Side-chain replacements in an antibody Fv against a Microbispora rosea cupin

A histidine, able both to hydrogen bond and to offer a flat ring for packing, stood out among the mostly beta-strand residues of this site on a cupin domain-containing protein from Microbispora rosea. Nothing was measured: the structures were predicted, and every effect on binding was judged from a model's rating of the interface.

Target: MALDVAACADIIHAVGVWQHGPGVSTDTEADEVFVVLRGSATIEVENGPVLDVGPGDVVLMPGGARTVWTVHETLRKVYAVRP

Starting Fv: VH: DVQLQESGPSLVKPSQTLSLTCSVTGDSVSIRIWSWIRKFPGNRLEYMGFVSASGTAHYNPSLKSRISITRDTSKNQYYLDLNSVTTEDTATYYCANGVGYYWGQGTLVTVSA VL: DIVLTQSPATLSVTPGNSVSLSCRASQSIDIGLHWYQQKSHESPRLLIKYASTRFSGIPSRFSGSGSGTDFTLSINSVETEDFGMYFCQQADGSIKTFGGGTKLEIK

H: and L: mark heavy- and light-chain residues, numbered sequentially along each chain. Unprefixed residues belong to the target.

1. Valine went in place of H:Arg32, which hydrogen bonded to the Val50 backbone, and arginine in place of H:Ser52, which grazed Ser40 and Glu73. The pair scored below the starting design. The new arginine formed a salt bridge with Asp52 and reached Ser40 and Val53, while the valine packed on Asp52. However, the Val50 bond and H:Ile33's hold on Asp52 disappeared, which may have outweighed the gains.

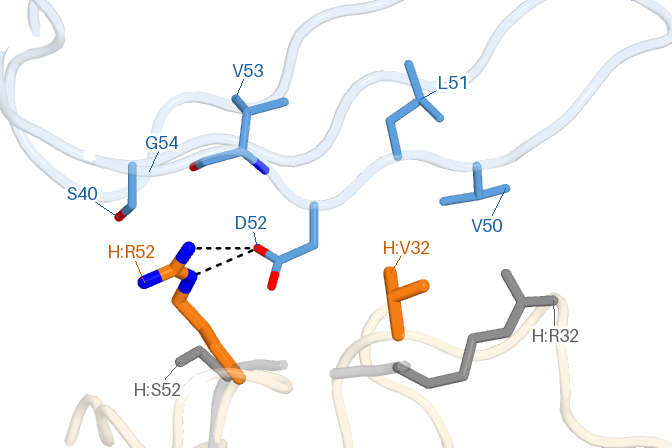
Arginine for H:Ser52 and valine for H:Arg32 near Val50 and Asp52, with the old binder overlaid on the new pose (old side chains gray, new orange, target blue). Here and below, any dashes link polar atoms that lie close in one sampled model; some don't hold up in repeat predictions, and the text doesn't count them.

2. Threonine in place of H:Ser54, which brushed Pro55, scored about level with the starting design. It packed on Gly54 and Pro55, but contact with this loop apparently added little.

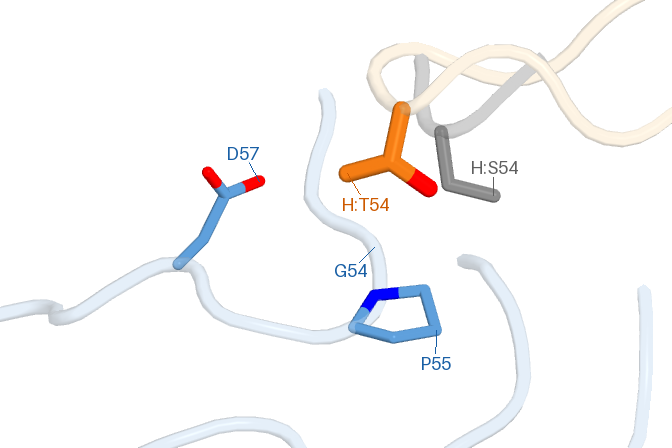
Threonine for H:Ser54 beside Gly54, Pro55 and Asp57.

3. Serine went in place of both H:Thr56, lightly touching Glu73, and L:Gly93, lightly touching Pro22. The result scored above the start and became the working design. Both contacts stayed faint and did not explain the gain.

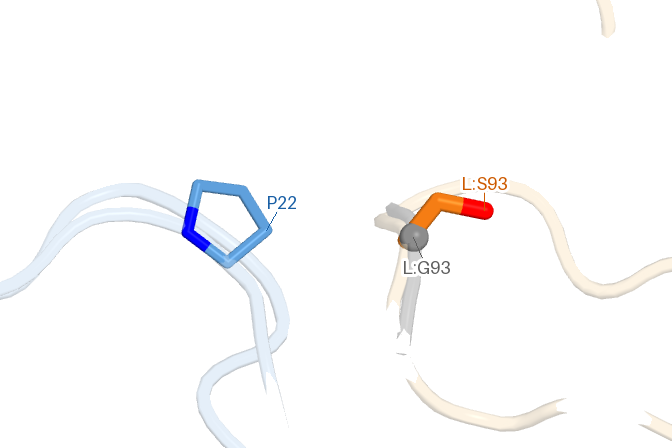
Serine for L:Gly93 beside Pro22.

4. This trial put tyrosine in place of H:Arg32, which contacted Val50 and Asp52, and phenylalanine in place of L:Tyr50, which packed on Val24, Glu44 and Val68 and hydrogen bonded to Thr70. It scored far below the working design, with no reliable pose. Losing either the arginine's backbone bond or the hydroxyl facing Thr70 could have been responsible.

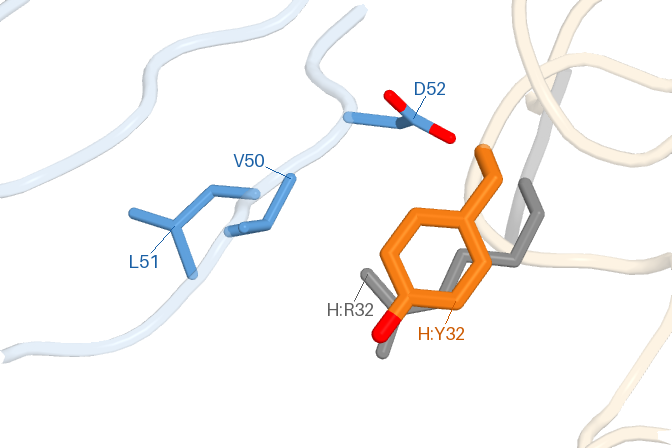
Tyrosine for H:Arg32 near Val50, Leu51 and Asp52, overlaid on the earlier design's pose.

5. Tyrosine was tried in place of L:Asp92, a CDR-L3 residue bonded backbone to backbone with Gly23 and also to the Val24 backbone. The score fell far below the working design's, and the complex could not be placed confidently. A bulky ring probably suited this close backbone approach poorly.

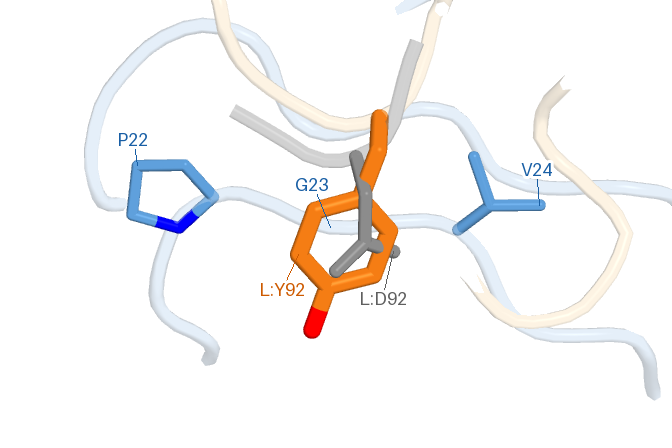
Tyrosine for L:Asp92 near Pro22, Gly23 and Val24.

6. Serine in place of H:Ile31, which skimmed Asp52, accompanied phenylalanine in place of L:Asp92, the partner of Gly23 and Val24. Together they scored below the working design. The phenylalanine kept the Gly23 bond and packed on both residues, but the Val24 bond went, as did H:Tyr101's packing on Glu44. Nonpolar contact seemed a poor substitute, though the serine might also have contributed.

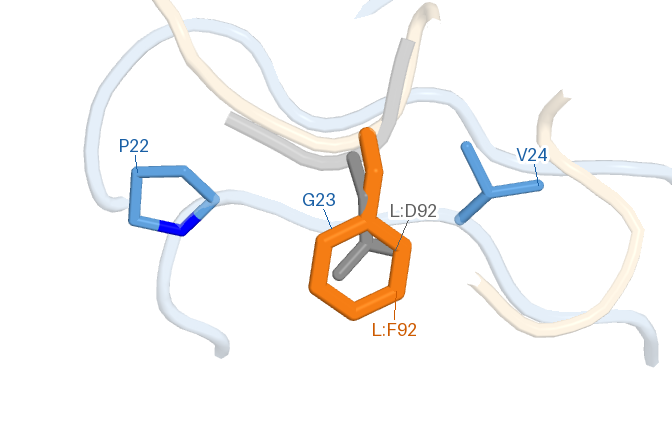
Phenylalanine for L:Asp92 near Pro22, Gly23 and Val24.

7. Asparagine went in place of H:Phe50, which lay against His72 and Glu73, and serine in place of L:Asp92, bonded to Gly23 and Val24. This variant scored far below the working design and had no dependable pose. Removing the aromatic surface beside His72 was a plausible cause, inseparable here from removing the aspartate.

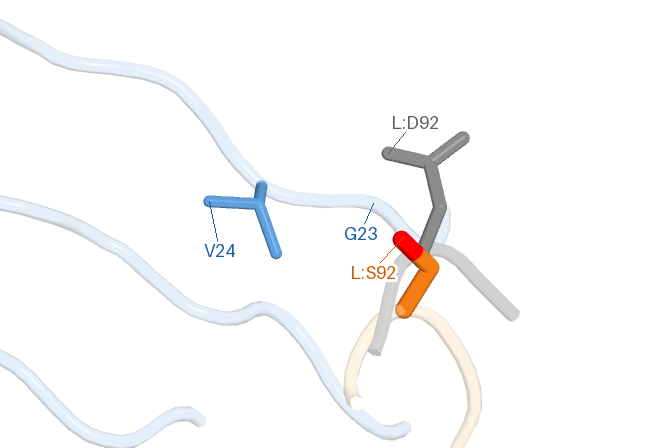
Serine for L:Asp92 near Gly23 and Val24.

8. Serine in place of H:Hi​s58, then only grazing Glu73, was combined with tyrosine in place of L:Asp92 at Gly23 and Val24. The combination scored far below the working design, and its pose was uncertain. The tyrosine alone had done as much, so little could be learned about the serine.

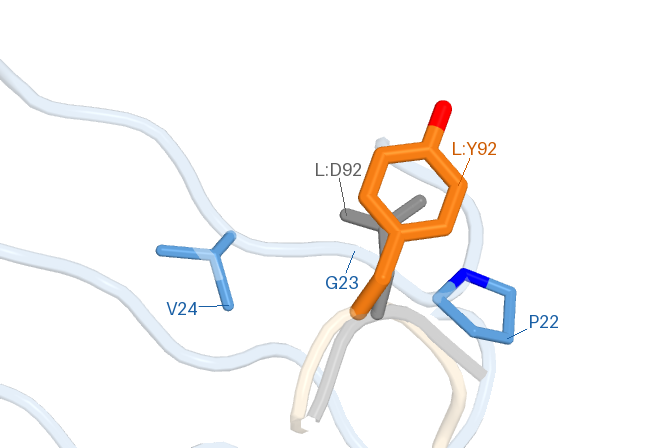
Tyrosine for L:Asp92 near Pro22, Gly23 and Val24, overlaid on the earlier design's pose.

9. With tyrosine in place of L:Ser93, which brushed Pro22, the Fv scored far below the working design. The tyrosine also only brushed Pro22, leaving the drop unexplained by contacts. Perhaps the loop needed a small residue here to hold its shape.

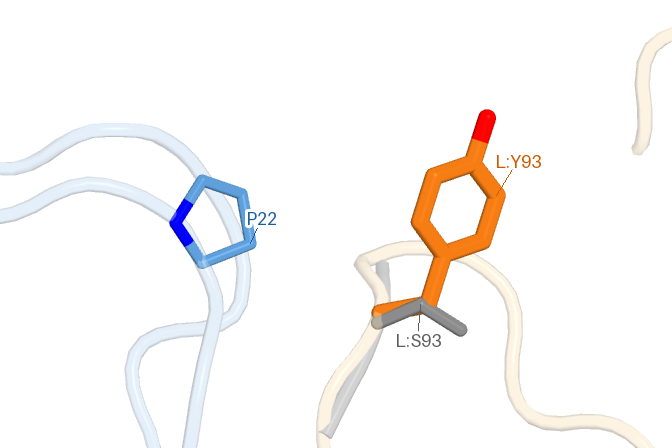
Tyrosine for L:Ser93 beside Pro22.

10. Threonine went in place of H:Ala53, a CDR-H2 residue with no consistent target contact. It scored above the working design and was carried forward. The threonine packed on Asp52 and hydrogen bonded to Asp57 and the Gly54 backbone, although H:Arg32 stopped packing on Asp52. A short branched side chain bearing a hydroxyl likely suited this polar patch by supplying both packing and bonding.

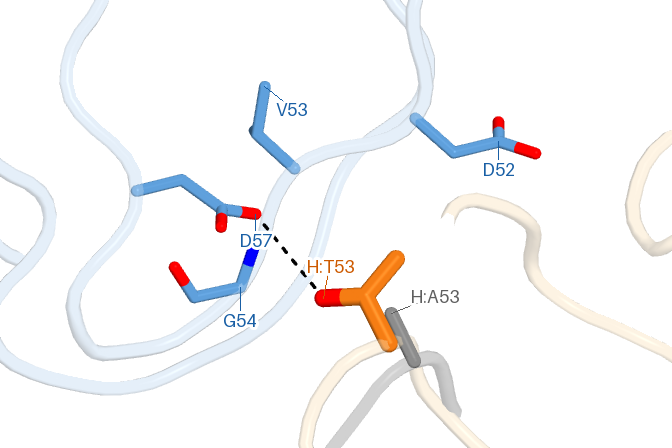
Threonine for H:Ala53 among Asp52, Val53, Gly54 and Asp57.

11. Tyrosine in place of L:Asp92, still bonded to Gly23 and Val24, was tried on the updated working design and scored far below it. This time a pose emerged, with the tyrosine packing on Gly23 and keeping that backbone bond. The Val24 bond and H:Phe50's packing on Glu73 were lost, suggesting that the Gly23 pairing alone was insufficient.

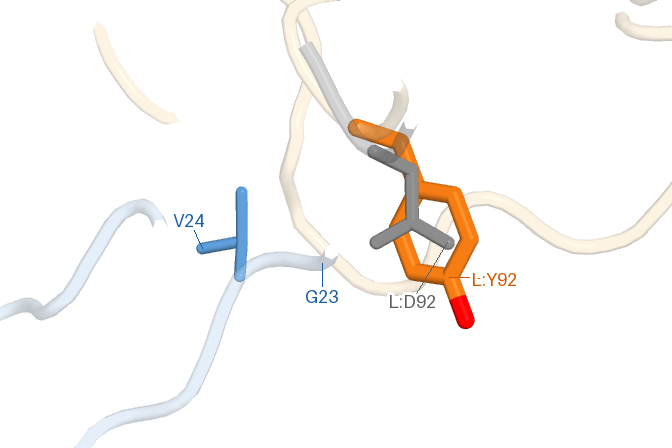
Tyrosine for L:Asp92 beside Gly23 and Val24.

12. Asparagine went in place of H:Ile31, marginal at Asp52, and serine in place of H:Thr53, which engaged Asp52, Gly54 and Asp57. The pair scored below the working design. Both new residues made only faint contact, and H:Arg32 and H:His58 lost their bonds to Val50 and Glu73. Threonine's methyl may have helped position its hydroxyl, but the asparagine clouded that reading.

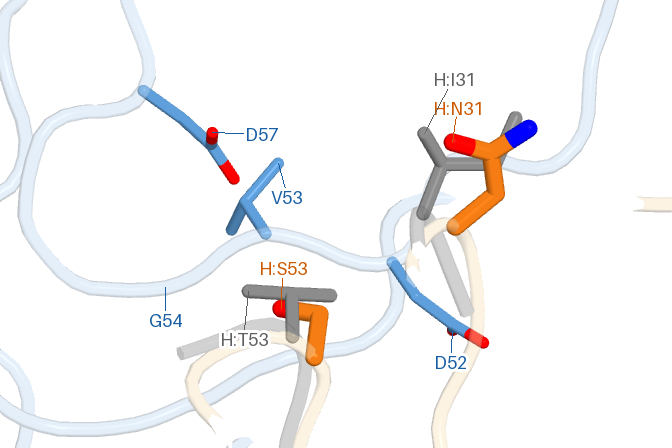
Serine for H:Thr53 and asparagine for H:Ile31 near Asp52, Val53, Gly54 and Asp57.

13. Phenylalanine in place of H:Ile33, which packed on Asp52 and His72 and bonded to Asp52 through its backbone, came with serine in place of L:Asp92 at Gly23 and Val24. Their score was below the working design's. The ring kept the old contacts and added Ser40 and Val53, while the serine held only Gly23. H:Thr53 and L:Ser94 lost their bonds to Gly54 and His72, so the extra bulk may have displaced neighbouring loops.

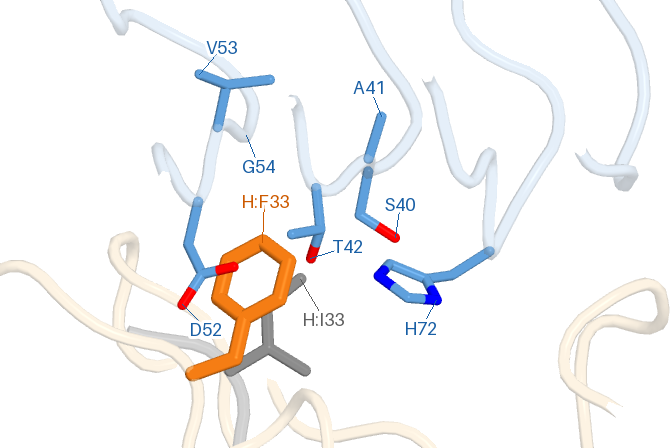
Phenylalanine for H:Ile33 among Ser40, Thr42, Asp52, Val53 and His72.

14. Alanine went in place of H:Gly98, which skimmed His72, and leucine in place of L:Ala91, which skimmed Val24 and Thr70. The variant scored above the working design and succeeded it. The leucine and H:Val99 now packed on Thr70, and L:Lys96 on His72, although H:His58 let go of Glu73. The alanine made only light contact. Better filling around Thr70 was a likely reason, but neither replacement was tested alone.

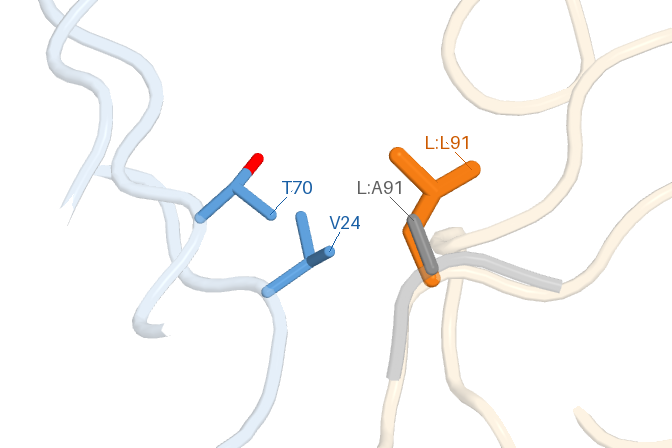
Leucine for L:Ala91 near Val24 and Thr70.

15. Glycine in place of H:Ser52, faintly touching Ser40 and Glu73, was paired with alanine in place of L:Ser94, which bonded to the His72 backbone. They scored about the same as the working design, which was retained. That bond vanished and the glycine made no steady contact, but bonds from H:Thr53 to Asp57 and H:His58 to Glu73 reappeared, possibly compensating.

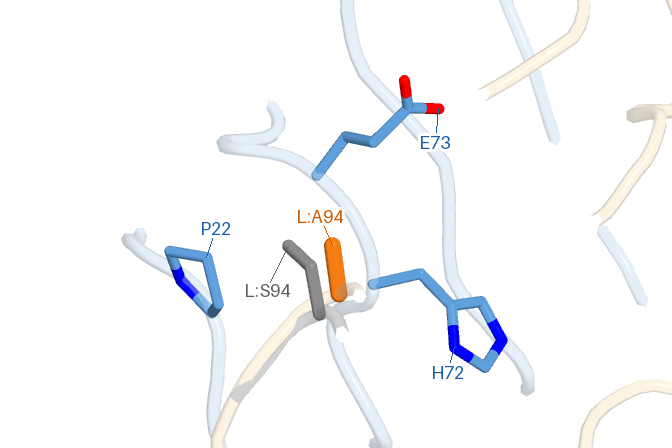
Alanine for L:Ser94 near Pro22, His72 and Glu73.

16. Lysine in place of H:His58, which only grazed Glu73, scored neither clearly above nor below the working design. The lysine found no lasting partner, so a positive charge near the glutamate evidently did not guarantee a salt bridge.

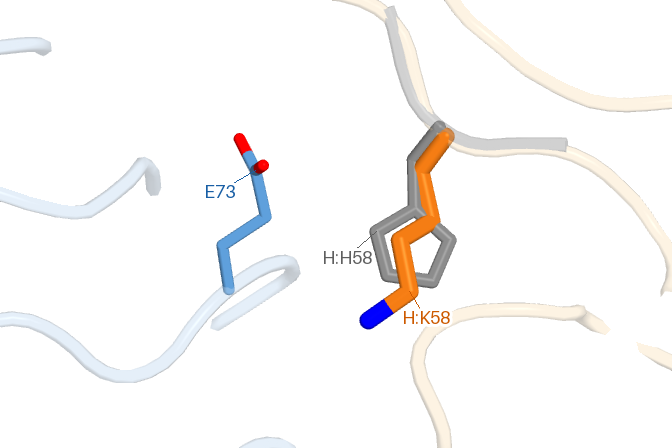
Lysine for H:His58 near Glu73.

17. Alanine went in place of both H:Thr53, which contacted Asp52 and Gly54, and L:Leu91, which packed on Thr70. This double reversion scored below the working design. Those contacts faded, along with L:Lys96's packing on His72. The larger side chains thus seemed useful together, though their shares remained unresolved.

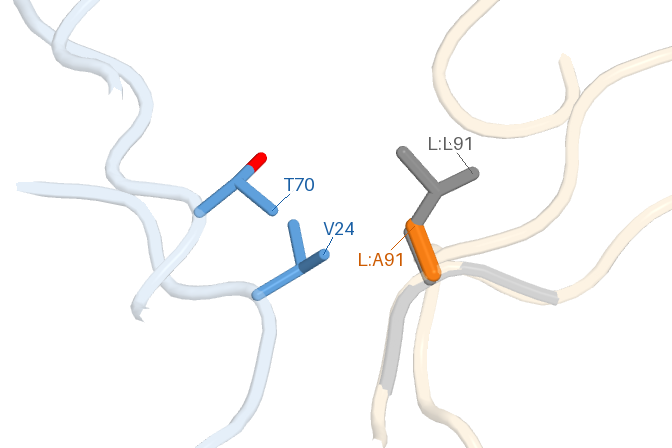
Alanine for L:Leu91 near Val24 and Thr70.

18. Serine went in place of H:Val99, which packed on Thr42 and Thr70, and aspartate in place of L:Ser94, bonded to the His72 backbone. The pair scored below the working design. Neither new residue held the target firmly, L:Leu91 shifted from Thr70 to Val24, and packing on Glu44 and His72 loosened. Since the His72 bond had been lost without net cost in trial 15, the missing valine or the new negative charge near Glu73 seemed likelier causes.

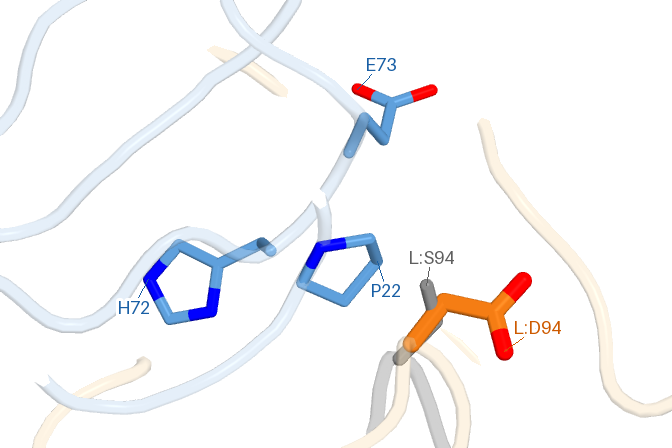
Aspartate for L:Ser94 near Pro22, His72 and Glu73.

The best design came from trial 14 and carried H:Thr53, H:Ser56, H:Ala98, L:Leu91 and L:Ser93. It scored far above the start, with a confidently predicted interface.

Final Fv: VH: DVQLQESGPSLVKPSQTLSLTCSVTGDSVSIRIWSWIRKFPGNRLEYMGFVSTSGSAHYNPSLKSRISITRDTSKNQYYLDLNSVTTEDTATYYCANAVGYYWGQGTLVTVSA VL: DIVLTQSPATLSVTPGNSVSLSCRASQSIDIGLHWYQQKSHESPRLLIKYASTRFSGIPSRFSGSGSGTDFTLSINSVETEDFGMYFCQQLDSSIKTFGGGTKLEIK

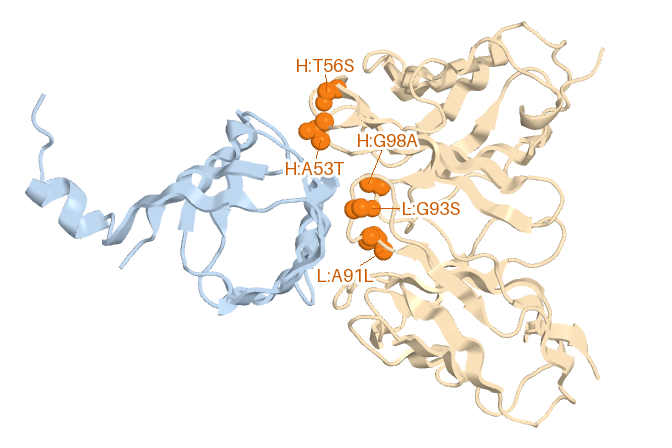
The final complex, with the target pale blue, the binder pale orange and side chains differing from the start as orange spheres.

For this target, the predictions favored moderate nonpolar side chains over Thr42 and Thr70 (H:Val99 and L:Leu91), threonine at H:53 beside Asp52 and Gly54, and aspartate at L:92 against Gly23, followed by a small residue at L:93. The best model also kept H:Arg32 and H:Ile33 along Val50 and Asp52, H:Phe50 and L:Lys96 at His72, L:Tyr50 across Val24, Val68 and Thr70, and H:Tyr101 and L:Lys49 at Glu44, though none of these was tested alone. The predictions weighed most clearly against tyrosine at L:92 or L:93, and gave no reward for extra packing at Pro55 or a lysine near Glu73. They generally disfavored new contacts that came at the expense of existing hydrogen bonds to the target's backbone.